Side-chain changes in a nanobody modelled against a cyanobacterial DUF5340 protein

The starting design was a 118-residue nanobody set against a largely helical surface of its target, a DUF5340 domain-containing protein from Cyanophyceae. Nothing was assayed, and all structures and effects on binding are a model's predictions.

Target: MSAQQNSSLPVPLPSTIHYEVPLRILEQKTMKAIPIRGSQQQLVHELMVTLRKAVAQQKRLEETFEQAGLPIEHHWSVETIAGEKPSPPQ

Starting design: QVQLVEYGGGSVQAGGYLRLSCVASGSNLKLYYEGWYRQAPGKERELVASIDSYGLTDYADSVKGRFTISRDNAKNTVYLQMNSLKPEDTAVYYCAADSDVSITDLYWGQGTQVTVSS

Here is the predicted structure of the unmutated complex.
């Protein structure tokens, strides 16, 4: 069965938690574990900035789907069974 | 809830300078990341400068050496000193911040216009 015949089905996209978890780890754990004013702090900061840019890019992508009339759906995992509603992790 | 208000926008001639400020207010004001973004007509909003809770900064290549971000924690204010301004810097400048509650969803100010004429 071709997914093209069901173009009204939501477009699956990652949940925002997939960006939030690494950002929280970097900010709240990684930064505390490395030497103050060492070169590693700047690299960690740059990694966090990169992750924030990825979040912004996904939000823009979602806007383009919405403007095109394509509904979206946020998924927590890749193993969601067809027709089953995704659930956030506990 | 966090509210952000930008100040300091305006019109200057190329080679001039401006200083933008972003005043944060609200309850539970624990900001981990603050940044200045800009958007020119017809272009994507881009990160210009960022500062984190450790005072570390990052800059877009196009403004490195000309712009400086800084923070006054006593006033909950973030500044963007913009020197050697070019017409290409013309854009609406937005302040953004995250918090302990919403590390991926930024709070945004209303924006302030910066216009650099040649």

Residues are numbered sequentially along each chain, with no antibody scheme. The binder's CDR2 lay over target M31, Q41, Q42 and H45, while CDR1 touched E27 and R52. CDR3 ran from target Y19 to R24 and formed salt bridges with R52 and K59, and framework residue E44 paired with target R60. Each round changed the incumbent, the best design so far, and was compared with it.

The first round made L56F in CDR2, where leucine had packed against target Q41 and H45. The change was predicted to improve binding and was kept. Phenylalanine held both contacts and also reached M31, R37 and Q42, suggesting that a broad ring covered this patch better than a branched chain. Elsewhere, binder Y54 gained a backbone hydrogen bond to target R37, and binder T104 a hydrogen bond to E20 and contact with V55.

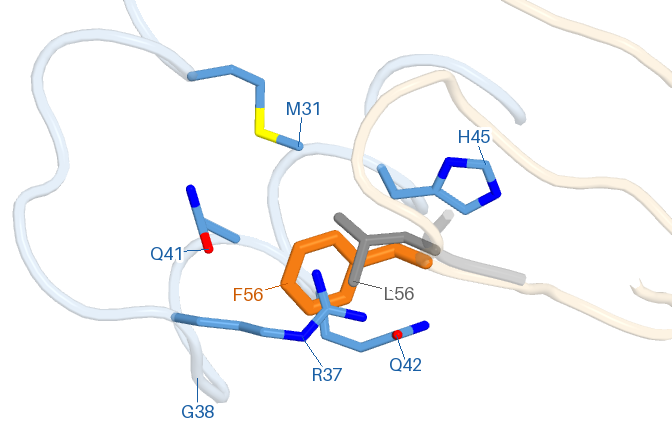
L56F among target M31, R37, Q41, Q42 and H45, with the old side chain gray, the new one orange and target residues blue. Dashes in these pictures mark polar contacts in a single prediction; a bond that most other predictions lack is treated as absent in the text.

Round two combined D58K/I103K. Binder D58, in CDR2, lay near the like charge of target E46. I103, in CDR3, rested on target E20, L23 and R24, its backbone hydrogen-bonded to R52. Predicted binding was greatly reduced, and the nanobody could not be placed reliably. A lysine may have been ill suited to packing between a leucine and nearby arginines, but the two changes could not be separated.

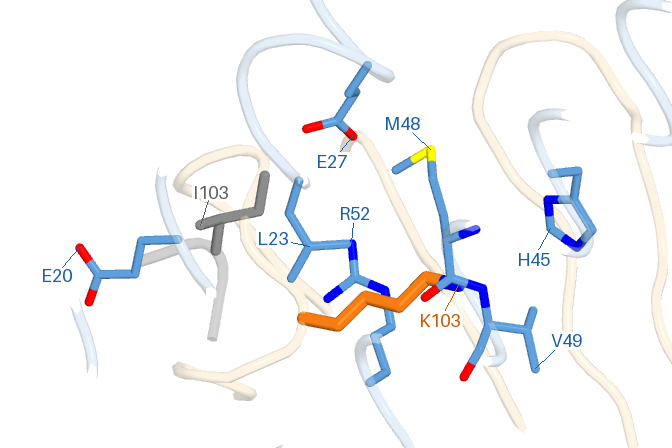
I103K laid onto the earlier pose, with target E20, L23, E27 and R52.

Y33N/S50W replaced a CDR1 tyrosine lying against target R52 and a CDR2 serine hydrogen-bonded to target H45. The variant ranked far lower, with no dependable binding mode. Either the loss of a ring against the arginine or crowding by tryptophan could have been responsible.

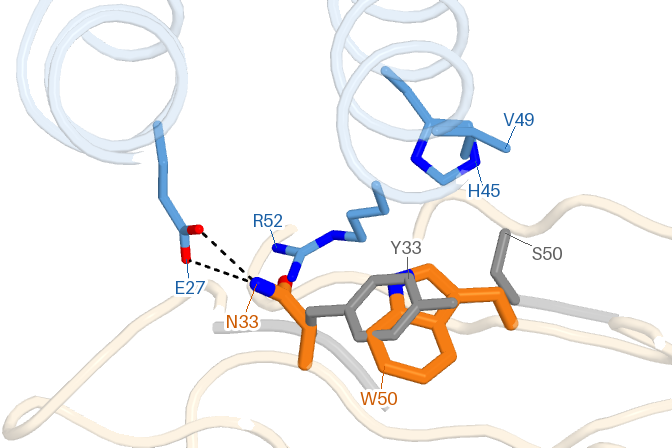
Y33N/S50W with target E27, H45, V49 and R52.

In round four, Y32W enlarged the CDR1 ring that rested on target E27. Predicted binding was essentially unchanged, and the incumbent stayed. Tryptophan touched Q28 as well as E27, but the wider contact brought no evident benefit.

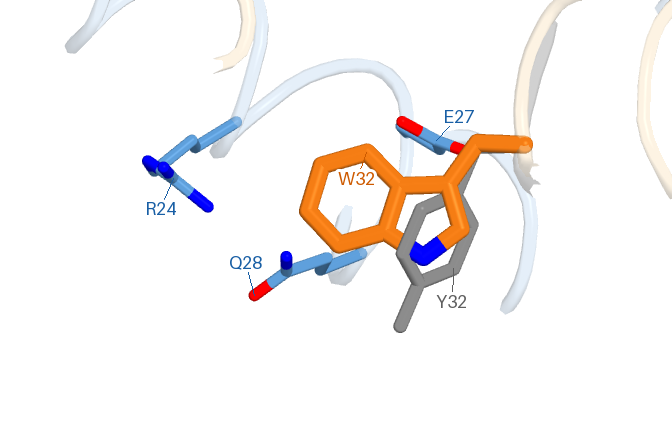
Y32W beside target R24, E27 and Q28.

Y32H/T104Y altered the same tyrosine together with a CDR3 threonine. T104 had contacted target Y19, E20 and V55, with hydrogen bonds to E20 and, through its backbone, to K59. The pair was predicted to impair binding. H32 still met E27, while Y104 kept V55 and the K59 bond but exchanged Y19 and E20 for T16 and a hydrogen bond to E62. In CDR2, Y54 and F56 lost target R37, although Y54 gained contacts with E27. The whole interface may have shifted, and neither change could be blamed alone.

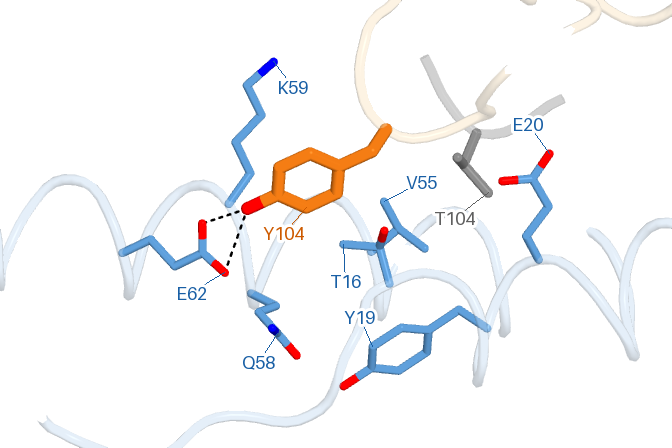
T104Y with target T16, Y19, E20, V55, K59 and E62.

Round six introduced L106F at a CDR3 position that only grazed target R52. It ranked far lower, and the model found no convincing placement. So slight a contact did not explain the loss, though the ring may have disturbed the loop's shape.

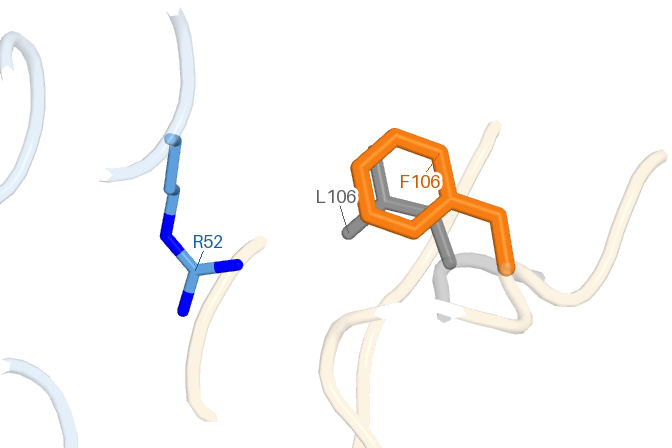
L106F near target R52.

D100S/I103L also fell within CDR3. The backbone of D100 had bonded to target R24, and I103 had packed on E20, L23 and R24. Predicted binding dropped sharply and the pose became uncertain. Both replacements could in principle keep their backbone bonds, which pointed to side-chain fit or loop conformation without identifying the position responsible.

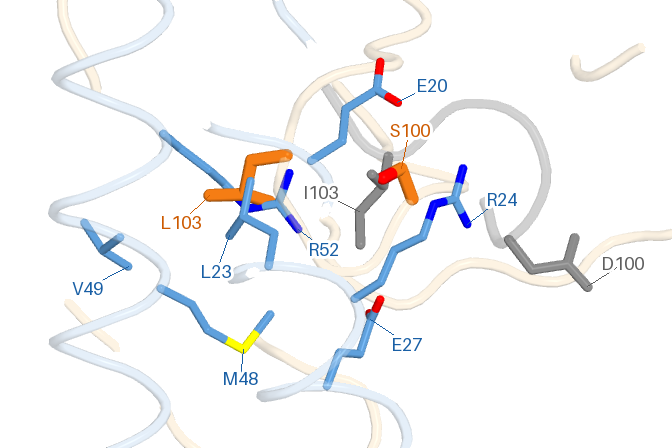
D100S/I103L laid onto the earlier pose, with target E20, L23, R24 and R52.

The eighth round, Y32M/G55Y, removed the ring on target E27 and added one at a CDR2 glycine that brushed target R37. The variant ranked far below the incumbent and had no credible docked position. Glycine permits turns that other residues strain to make, so its loss may have mattered, as may the loss of the tyrosine.

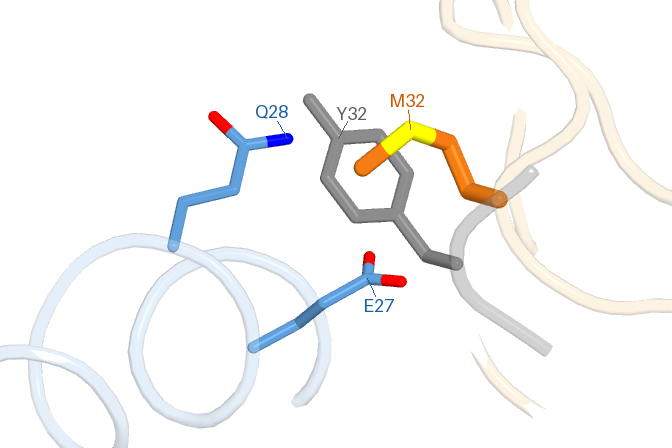
Y32M with target E27 and Q28.

D58R reversed the charge of the binder aspartate near target E46. It was predicted to impair binding severely, leaving no trustworthy arrangement of the chains. Although a salt bridge was conceivable, the site may have lacked room for a long cation, a reading also consistent with the earlier variant containing D58K.

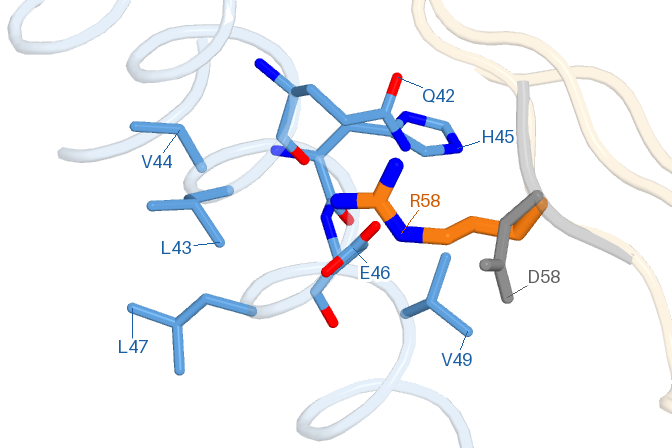
D58R laid onto the earlier pose, near target Q42, H45, E46 and V49.

Round ten paired F56T/I103E, replacing the CDR2 ring spread between target M31 and H45 and the CDR3 isoleucine on E20, L23 and R24. The design ranked far lower and could not be docked with confidence. Two hydrophobic contacts had been weakened at once, and a carboxylate introduced near target E20, any of which might have contributed.

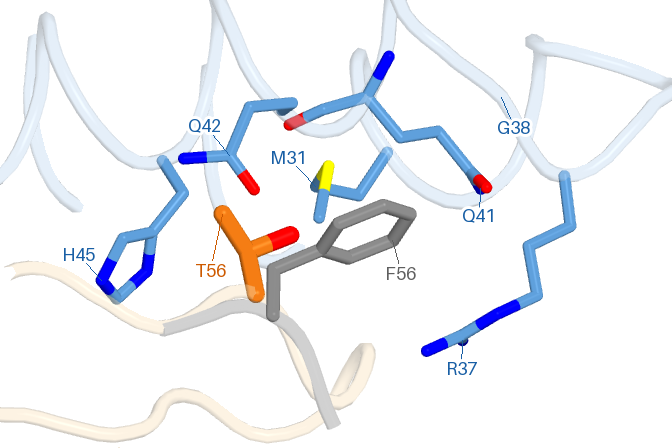
F56T laid onto the earlier pose, with target M31, R37, Q41, Q42 and H45.

I103L was then made alone, changing only the branching of the side chain against target E20, L23 and R24. Predicted binding was greatly reduced, again without a settled pose. This change was therefore sufficient to account for the result of D100S/I103L. The site appeared to require isoleucine's particular shape, or its influence on the backbone, beyond simple hydrophobicity.

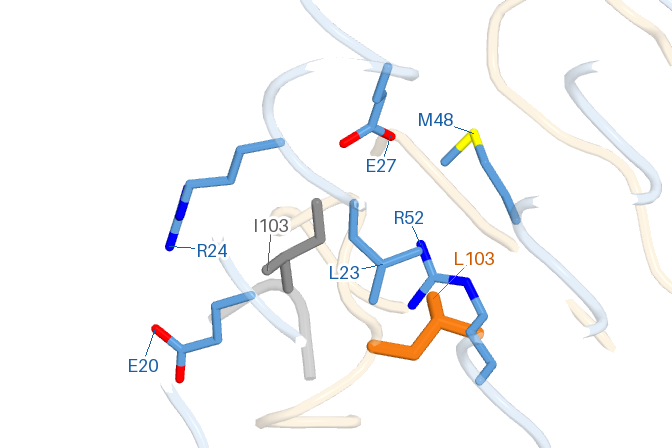
I103L laid onto the earlier pose, with target E20, L23, R24 and R52.

In round twelve, D58S again replaced the aspartate facing target E46. Predicted binding improved, and the design carrying L56F/D58S became the incumbent. Serine only skimmed target H45, E46 and V49, and binder T104 lost its hydrogen bond to E20. The gain probably came from removing charge repulsion without adding the bulk of arginine or lysine.

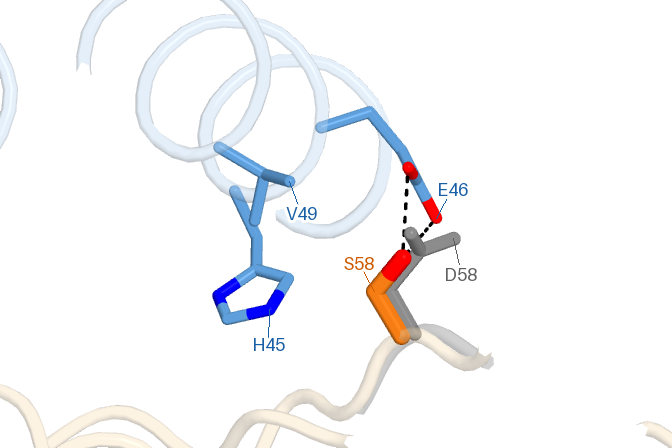
D58S near target H45, E46 and V49.

Y32W, at the tyrosine on target E27, was next repeated on this incumbent. It ranked far lower and yielded no reliable complex. The same change had been neutral with D58 present, and the contacts offered no explanation for the difference.

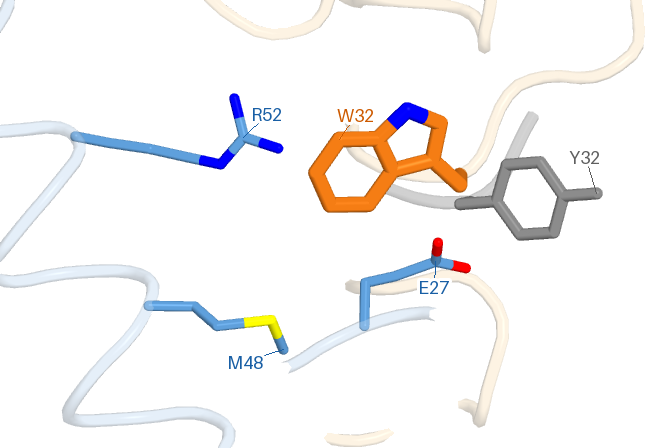
Y32W with target E27, M48 and R52.

I51Y enlarged a CDR2 residue that had marginal contact with target H45. The change was predicted to impair binding. Tyrosine made no more of H45, while binder Y54 and F56 both lost target R37. The added bulk may have displaced the CDR2 loop.

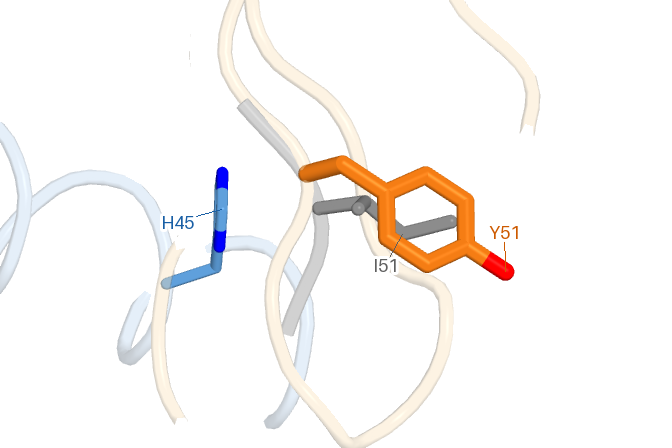
I51Y near target H45.

D105E lengthened the CDR3 acid paired with target K59. The variant ranked about level with the incumbent and was not adopted. Glutamate preserved the salt bridge, suggesting that the flexible lysine could accommodate either length.

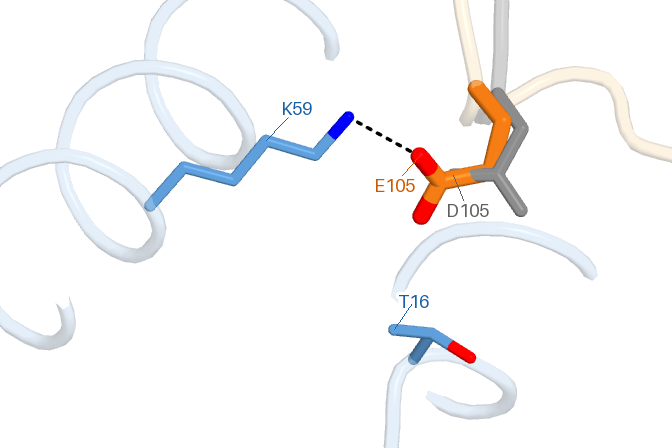
D105E with target T16 and K59.

Round sixteen combined Y32W/D98G. Y32 rested on target E27, and CDR3 residue D98, paired with target R52 in the starting design, now lay close to the like charge of E27. Predicted binding improved greatly, and both changes were kept. W32 packed against R24, E27 and Q28, while G98 made no consistent target contact. Binder Y54 gained packing on E27 and K32, and S58 a backbone bond to H45, although S50 lost its bond to H45 and T104 its contact with Y19. Because Y32W alone had fared so poorly on the same incumbent, glycine probably helped by making room for the indole or relieving repulsion at E27. D98G was never tested without the tryptophan.

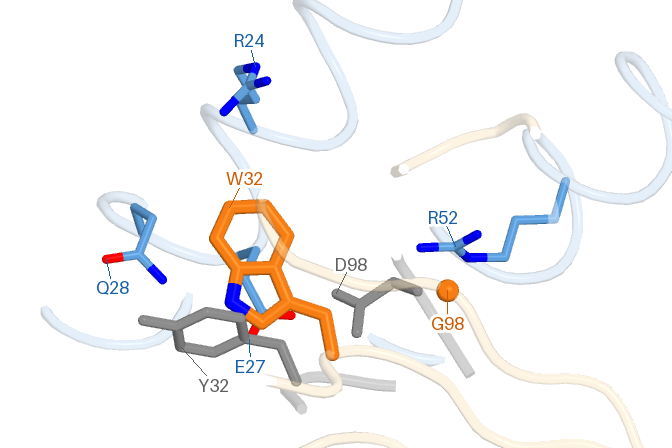
Y32W/D98G with target R24, E27, Q28 and R52.

The best design overall thus carried Y32W/L56F/D58S/D98G. It ranked far above the starting design and had a confidently predicted interface.

Final design: QVQLVEYGGGSVQAGGYLRLSCVASGSNLKLWYEGWYRQAPGKERELVASIDSYGFTSYADSVKGRFTISRDNAKNTVYLQMNSLKPEDTAVYYCAAGSDVSITDLYWGQGTQVTVSS

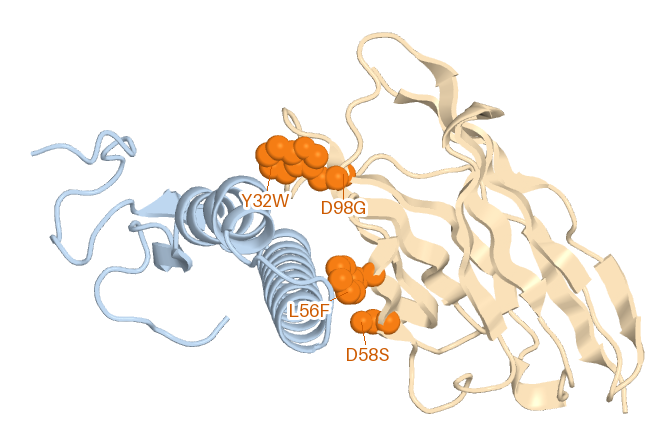
The final complex, with the target pale blue, the binder pale orange and the side chains that differ from the start as orange spheres.

For this target, the predictions favored aromatic side chains over the long polar residues and methionine of its helical face. Binder F56 covered the patch from target M31 to H45, with Y54 alongside and Y33 on R52. Tryptophan at binder position 32 paid off against target R24, E27 and Q28 only when accompanied by glycine at 98. Isoleucine was preferred at 103, against target L23, and a small neutral residue at 58, beside target E46. Either acid served at 105, opposite target K59. The hydrogen bonds from binder D52 and S53 to target H45 and E27, and the salt bridge from binder E44 to target R60, were present in the final design but were never tested. The predictions argued against aspartate or a long cation at 58, even a conservative leucine at 103, and larger rings at 51 and 106, where the original residues scarcely reached the target.